Biochemist: The target is a SpoVG family septation protein from Planctomycetota: MIDLTDLRFTSAPPHLRASGLLGWVRFVTLDGLVIDGVGVRRTREGIFALSFPERTSRDGTRHAIVRPVDDRTRREIEDAVFDALDIDPEEVQP

The starting design is an antibody Fv: VH: EVQLVESGGGLVQPGGSLRLSCAASGYTFSNFALHWVRQAPGKGLEWIGGIYAGEGYTIFSPKFKGRFTISADTSKNTAYLQMNSLRAEDTAVYYCARLTLSNYLLYWGQGTLVTVSS VL: DIQMTQSPSSLSASVGDRVTITCRASSSSSSSSYHWYQQKPGKAPKLLIYSATRLGSGVPSRFSGSRSGTDFTLTISSLQPEDFATYYCQQYDLSSDLSTFGQGTKVEIK

The predicted pose of the binder on its target:
């Protein structure tokens, strides 16, 4: 899966944190790829989630730069990242 | 195991300066903010401010802005509280603590005593 | 400026008593989180409750937290000898990164 020994978090400024973007993580895969710019978000429902980096083409179409292959893989990456950041995934703020 | 160890406390005269250190271990230093909280003898907890070491971003309670400075050295996994123009009312135990992304202070040091007295 | 007004400032109780401590935030904020800490003499504070209602790791189930608007309550359902301590509430304002502690409540043996 992913190698979390090199996981690094960079906090977002306060106005972005207040809007739900807490910061970004960087980690290294077992095959040696650095995955950077993965957003750590709190959704409007108060749930923690990862936001994988995208590029917007000239016509406004969004393209993933990197993404989990399926929902199970997304949850596994999220569990590993949230554990490394001491995030309680069951936490929902009122 | 996450550990935070404060040091640098001691006796200082009014008007003097002192730098406290918070040595962190057991986690990736730049991933979490470190905050300073003080407690005067027989009194309650008072939040001073904090730092995200990787970005160098600092915040302060308005009460302390201008006299106190927070910094960090990521190569030493250490945060600092620089206190200037010290007064008798700055006498307190000074704690450092690590903030979680849900904004509570989970890991605390044991504190270092600063005494400001003639 | 956000103020956390904690009451009572002290109380006396017997082992087995139900104890309730309250904090009131001076203004409502949807971007704030609220926490409770326990502190024994000569020791650093220890997290009890985070995000108003969630029990910290290793904290006994006799501790609970609740919220109604700007009013926050810590309850100890059956006071134990090790619960004689001072309790603090805290607000963290996410929009400013400013934080404030309540004045504390000392729980003493009757």
């Amino acid at each position: 899966m992913i190698d979390l020994t090199d996981l690094r978090f960079t906090s977002a400024p306060p106005h972005l944190r207040a809007s739900g973007l807490l910061g970004w993580v960087r980690f290294v895969t077992l095959d040696g790829l650095v995955i950077d710019g993965v957003g750590v978000r709190r959704t409007r429902e108060g749930i923690f989630a990862l936001s994988f980096p995208e590029r917007t083409s000239r016509d406004g179409t969004r393209h993933a730069i990197v993404r989990p292959v399926d929902d199970r893989t997304r949850r596994e990456i999220e569990d590993a990242v949230f554990d490394a950041l001491d995030i309680d995934p069951e936490e929902v703020q009122p | 195991e996450v550990q935070l160890v404060e040091s640098g406390g001691g006796l200082v005269q009014p008007g003097g300066s002192l730098r406290l250190s918070c040595a962190a271990s057991g986690y990736t230093f730049s991933n979490f903010a470190l905050h300073w909280v003080r407690q005067a003898p027989g009194k309650g907890l008072e939040w001073i401010g904090g730092i995200y070491a990787g970005e160098g971003y600092t915040i302060f309670s308005p009460k302390f802005k201008g006299r106190f400075t927070i910094s960090a050295d990521t190569s030493k996994n250490t945060a600092y509280l620089q206190m200037n123009s010290l007064r008798a009312e700055d006498t307190a135990v000074y704690y450092c603590a690590r903030l979680t992304l849900s904004n509570y202070l989970l890991y605390w040091g044991q504190g270092t005593l600063v005494t400001v007295s003639s | 400026d956000i103020q956390m007004t904690q009451s009572p400032s002290s109380l006396s109780a017997s082992v087995g008593d139900r104890v309730t401590i309250t904090c009131r935030a001076s203004s409502s904020s949807s971007s704030s989180s609220y926490h409770w800490y326990q502190q024994k003499p000569g020791k650093a504070p220890k997290l009890l409750i985070y995000s108003a209602t969630r029990l910290g790791s290793g904290v006994p189930s006799r501790f609970s937290g609740s919220r109604s608007g700007t009013d926050f309550t810590l309850t100890i359902s059956s006071l134990q000898p090790e619960d004689f301590a001072t309790y603090y509430c805290q607000q963290y304002d996410l929009s400013s990164d400013l934080s404030t502690f309540g004045q504390g409540t000392k729980v003493e043996i009757k």

How does it sit?

Structural biologist: Every structure and binding outcome here is computed, not measured. Numbering is sequential along each chain, with H: for heavy, L: for light and no prefix for the target. H:N31, H:F32 and H:L101 cover a hydrophobic patch around F9 and L85, while CDR-H2 lies along T10, S11 and P14. H:R98 and L:D97 form salt bridges with D86 and R17, respectively.

Biochemist: H:N31 hydrogen-bonds to the L7 and F9 backbone and rests against R8, F9 and L85; L:S51 hydrogen-bonds to E91. True or false: H:N31F with L:S51Y would outperform the start.

Structural biologist: True, it is predicted to, and becomes the current lead. H:F31 keeps the packing without the hydrogen bonds. L:Y51 hydrogen-bonds to R42 and meets E45 and G46. Both rings plausibly bury more surface, though their contributions are inseparable here.

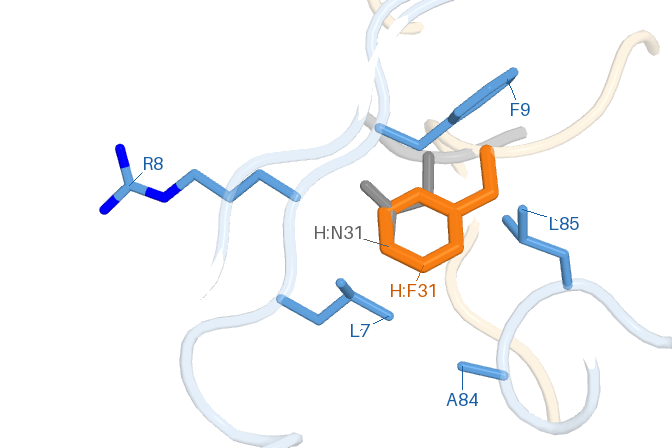
H:N31F beside L7, R8, F9 and L85, with the old side chain gray, the new orange and target residues blue. Throughout, dashed lines are the polar contacts of just the one model drawn; the text counts only contacts that most of the models share.

Biochemist: L:S30 grazes R44. Does L:S30E compromise binding?

Structural biologist: No, predicted binding matches the current lead, which stays. The glutamate forms a salt bridge with R44, perhaps too exposed to add much.

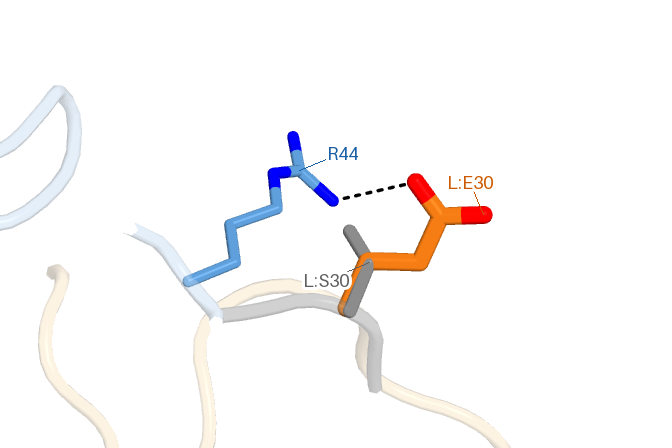
L:S30E beside R44.

Biochemist: H:F32 contacts L85 and D86. H:L101 nestles among F9, F48, L85 and I87, its backbone hydrogen-bonding to R42. Is H:F32W with H:L101Y an upgrade?

Structural biologist: No, a large predicted downgrade, with no reliable placement on the target. One or both larger side chains may crowd the patch.

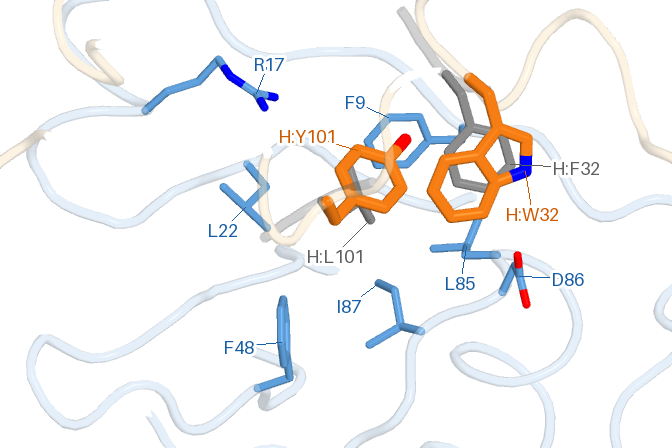
H:L101Y and H:F32W near F9, F48, L85 and D86.

Biochemist: H:F31 covers R8, F9 and L85, H:F32 meets L85 and D86, and H:Y52 touches S11 and R17. How do H:F31D, H:F32Y and H:Y52F together affect recognition?

Structural biologist: Predicted recognition suffers badly, leaving no trustworthy pose. A charge against the hydrophobic patch is one possible cause.

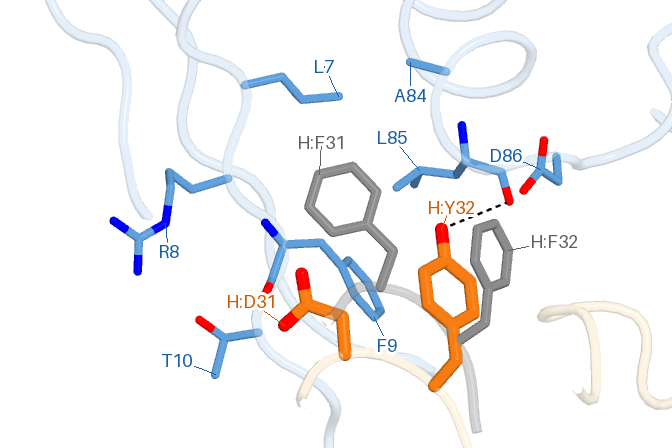
H:F31D and H:F32Y near F9, L85 and D86.

Biochemist: H:S102 brushes R42, F48 and E91, and L:S95 brushes P14 and A18. True or false: H:S102G and L:S95L, with H:F31N at the patch, would outperform the current lead.

Structural biologist: False, the design is expected to fall far short. H:N31 regains its backbone bonds but loses L85, H:G102 skims R42 and F48, and L:L95 rests on A18. Lost packing, including H:L101 against I87, may explain it.

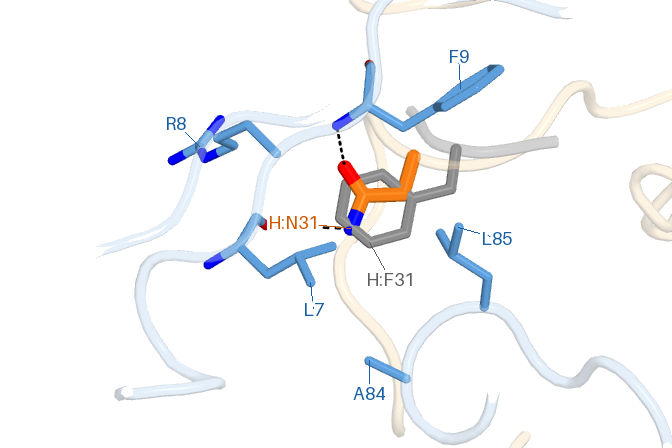
H:F31N beside L7, F9 and L85.

Biochemist: Does H:Y52F alone, where tyrosine touches S11 and R17, compromise binding?

Structural biologist: No, it is modelled as about equal, and is not kept. The ring retains R17 but loses S11, suggesting the hydroxyl is dispensable.

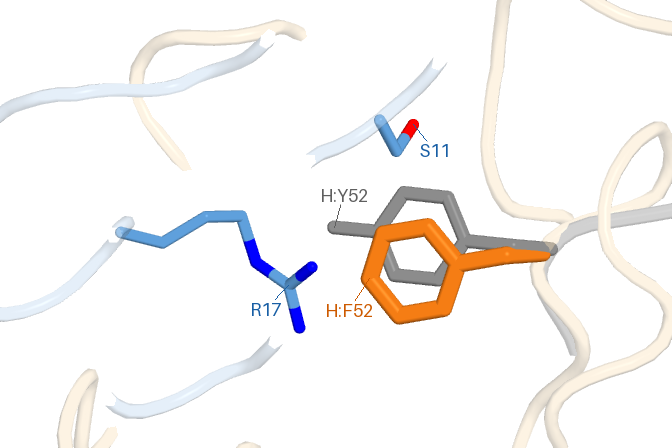
H:Y52F beside S11 and R17.

Biochemist: Is that same mutation an upgrade alongside H:F31N, which removes the ring over R8, F9 and L85?

Structural biologist: No, a predicted downgrade. H:F52 keeps R17, while H:N31 again trades L85 for backbone bonds. Since H:Y52F alone is neutral, H:F31N is the likely cause: hydrophobic coverage seems worth more here than those bonds.

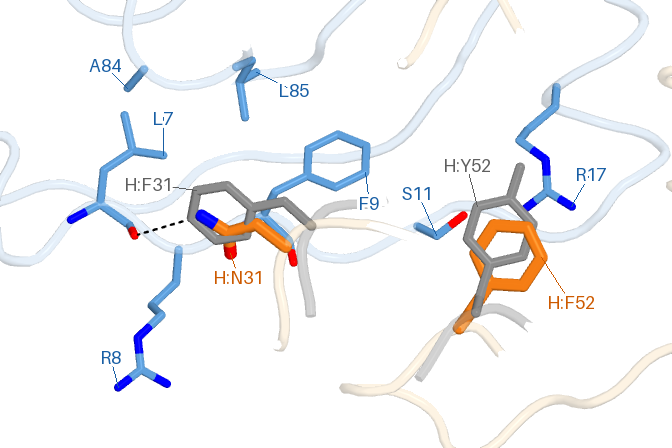
H:F31N and H:Y52F near F9, S11, R17 and L85.

Biochemist: H:R98 forms a salt bridge with D86. Could you help me understand how H:R98Y affects recognition?

Structural biologist: Computed recognition looks essentially the same, so arginine stays. Tyrosine hydrogen-bonds to D86, which may compensate for the lost charge pair.

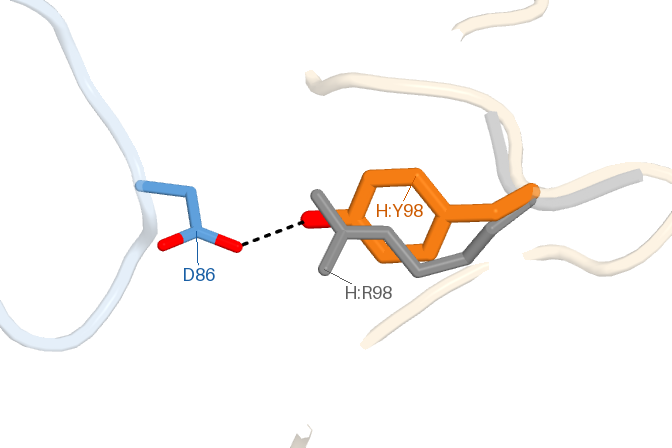
H:R98Y beside D86.

Biochemist: H:F31 and H:L101 share F9 and L85, and L:R54 hydrogen-bonds to the E45 backbone. True or false: combining H:F31M, H:L101Y and L:R54N would beat the current lead.

Structural biologist: False, it is predicted to do far worse, and no dependable pose emerges. H:L101Y recurs, making crowding a suspect, but the accompanying mutations leave that unproven.

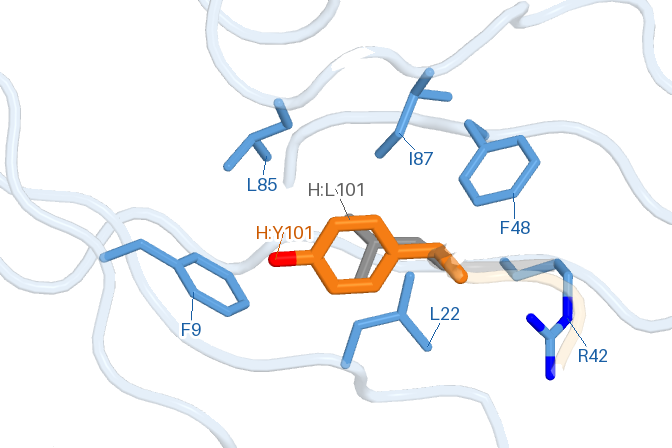
H:L101Y among F9, F48, L85 and I87.

Biochemist: L:G56 has no consistent target contact. Does L:G56A compromise binding?

Structural biologist: Yes, predicted binding weakens. Alanine makes no consistent contact either, so the contacts do not explain it.

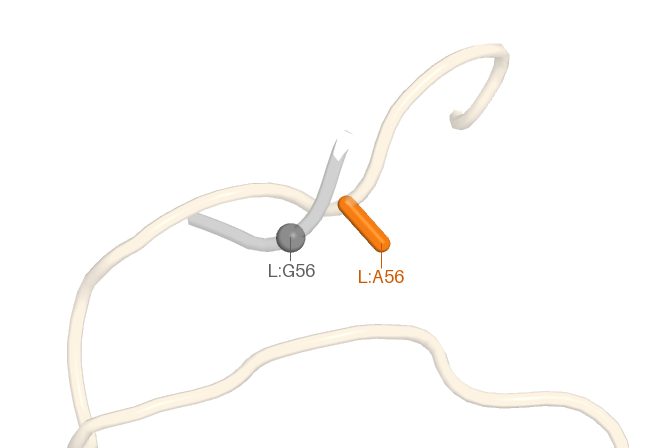
L:G56A, with no target residue close enough to draw.

Biochemist: Framework residue L:Y50 lies against E91 and hydrogen-bonds to it; L:L94 skims P14, A18 and R42. Is L:Y50L with L:L94I an upgrade?

Structural biologist: No, a computed downgrade. L:L50 still touches E91, and L:I94 grazes R17, A18 and R42. Losing the tyrosine's hydrogen bond may matter, although H:Y104 gains one to E91.

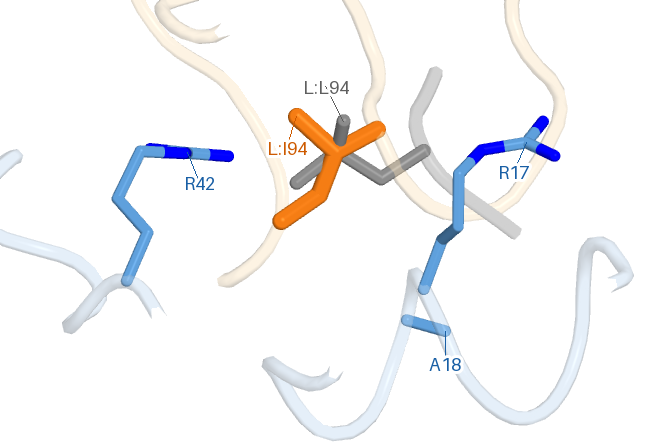
L:L94I near R17, A18 and R42.

Biochemist: H:G54 makes no lasting contact. I wonder what H:G54Q does for recognition.

Structural biologist: Predicted recognition improves, making this the current lead. Glutamine hydrogen-bonds to the F9 backbone, probably adding an anchor on a strand that glycine cannot reach.

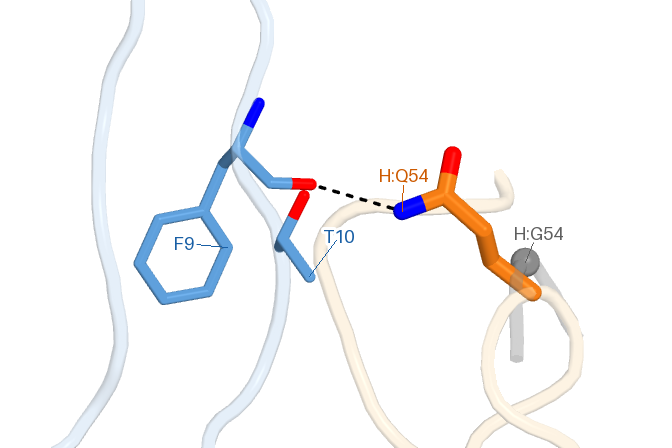
H:G54Q beside F9 and T10.

Biochemist: H:E55 lies against T10 and S11, hydrogen-bonding to the S11 backbone. True or false: H:E55Q would outperform the current lead.

Structural biologist: False, it is expected to underperform. Glutamine keeps the bond but loses the packing, and neighbouring contacts rearrange. Glutamate's fit or charge may suit this spot better.

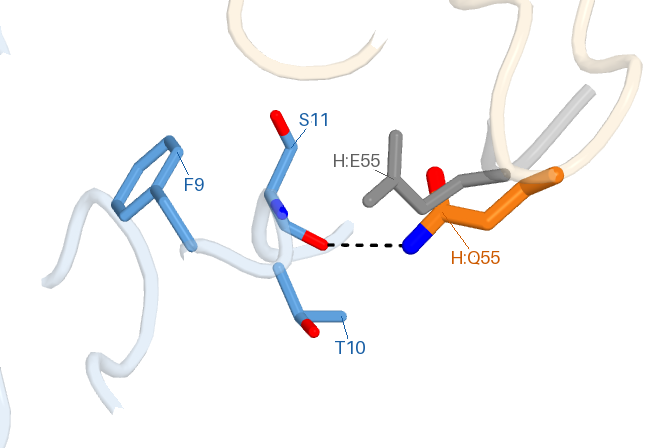
H:E55Q beside F9, T10 and S11.

Biochemist: H:F31 now covers L7, R8, F9 and L85, H:F32 meets L85 and D86, and L:S30 grazes R44. Do H:F31M, H:F32E and L:S30D compromise binding?

Structural biologist: Yes, severely, in the prediction. The pose shifts: H:M31 and L:D30 hold no stable contacts, H:E32 only brushes F9, T10 and S11, and H:Q54 and H:E55 lose their backbone bonds. Removing both rings while placing an acid near D86 plausibly dislodges the loop.

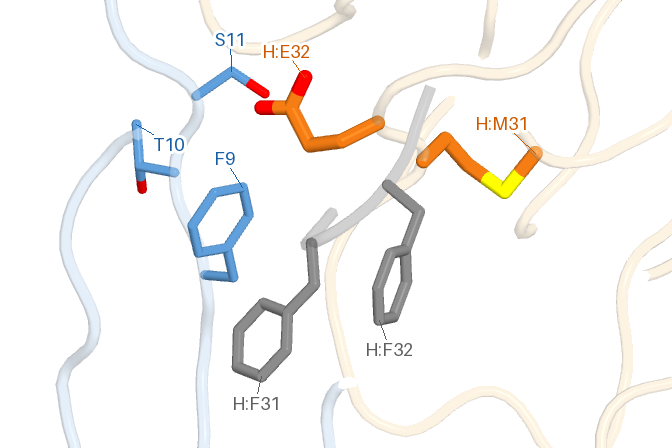
H:F31M and H:F32E near F9, T10 and S11, with the old binder laid onto the new pose.

Biochemist: H:Y52 touches S11 and R17, while L:S31 and L:S33 have no regular target partners. Is H:Y52L with L:S31N and L:S33E an upgrade?

Structural biologist: Yes, a predicted upgrade, and all three enter the current lead. H:L52 keeps S11, L:N31 brushes A18, and L:E33 forms a salt bridge with R42. L:L94 also settles against A18. The charge pair is a plausible contributor, but no mutation is isolated.

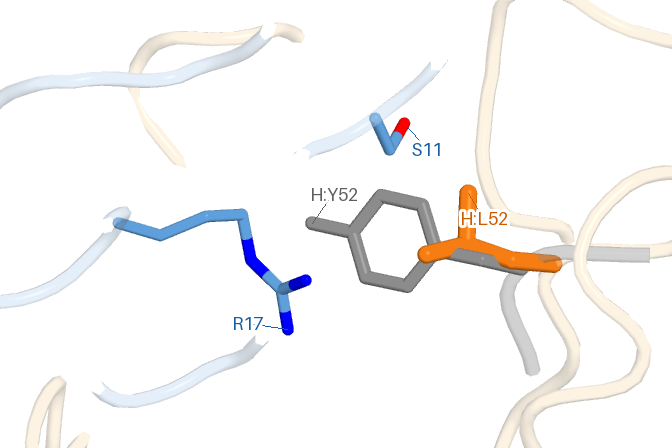
H:Y52L beside S11 and R17.

Biochemist: H:L101 contacts F9, F48, L85 and R42; H:S102 skims R42, F48 and E91; H:Y107 grazes D86. What happens to recognition with H:L101T, H:S102D and H:Y107L?

Structural biologist: Modelled recognition suffers greatly, with no credible pose. Threonine may underfill the patch, or aspartate may repel E91.

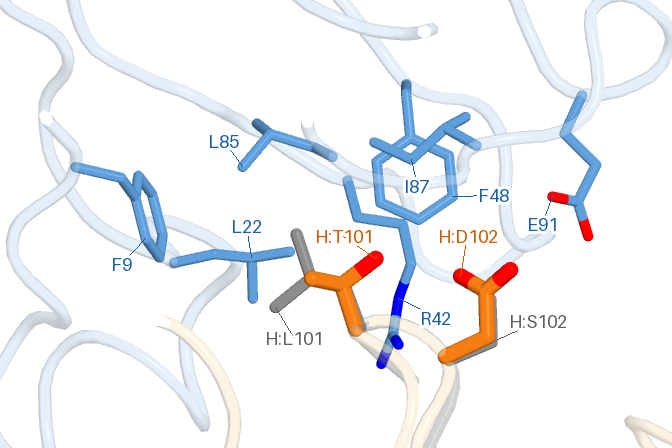
H:L101T and H:S102D near F9, F48, L85 and E91, with the variant laid onto the earlier pose.

Biochemist: Which design is best overall?

Structural biologist: The one carrying H:N31F, H:Y52L, H:G54Q, L:S31N, L:S33E and L:S51Y, predicted to bind far better than the start, with a confidently modelled interface: VH: EVQLVESGGGLVQPGGSLRLSCAASGYTFSFFALHWVRQAPGKGLEWIGGILAQEGYTIFSPKFKGRFTISADTSKNTAYLQMNSLRAEDTAVYYCARLTLSNYLLYWGQGTLVTVSS VL: DIQMTQSPSSLSASVGDRVTITCRASSSSSNSEYHWYQQKPGKAPKLLIYYATRLGSGVPSRFSGSRSGTDFTLTISSLQPEDFATYYCQQYDLSSDLSTFGQGTKVEIK

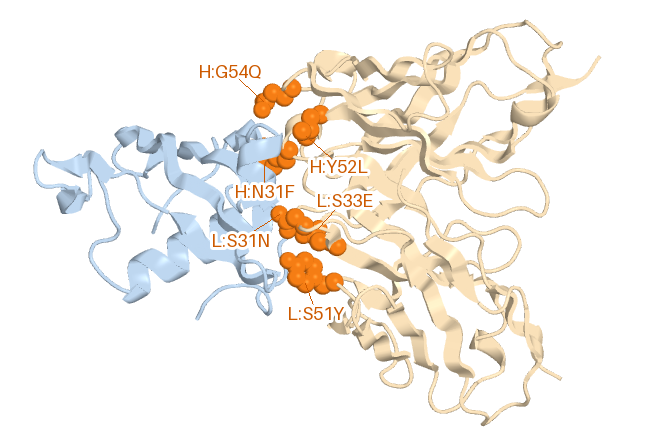
The final complex, with the target pale blue, the binder pale orange and side chains that differ from the start as orange spheres.

Biochemist: So what does this target want from a binder?

Structural biologist: The predictions favor hydrophobic cover around F9 and L85, supplied by phenylalanines at H:31 and H:32 and leucine at H:101. Alongside it, they favor H:Q54 and H:E55 hydrogen-bonding to the target strand's backbone. The preferred light chain sets L:Y50 against E91, L:Y51 against R44 through G46, and the acids L:E33 and L:D97 against R42 and R17, though their individual contributions are unresolved.

H:52 and H:98 tolerate some change, and an extra salt bridge from L:30 brings no clear gain. The predictions disfavor asparagine at H:31, glutamine at H:55 and alanine at L:56. Above all, they argue against disturbing the hydrophobic trio: every large loss comes from a combination that changes the size or polarity of at least one of H:F31, H:F32 and H:L101.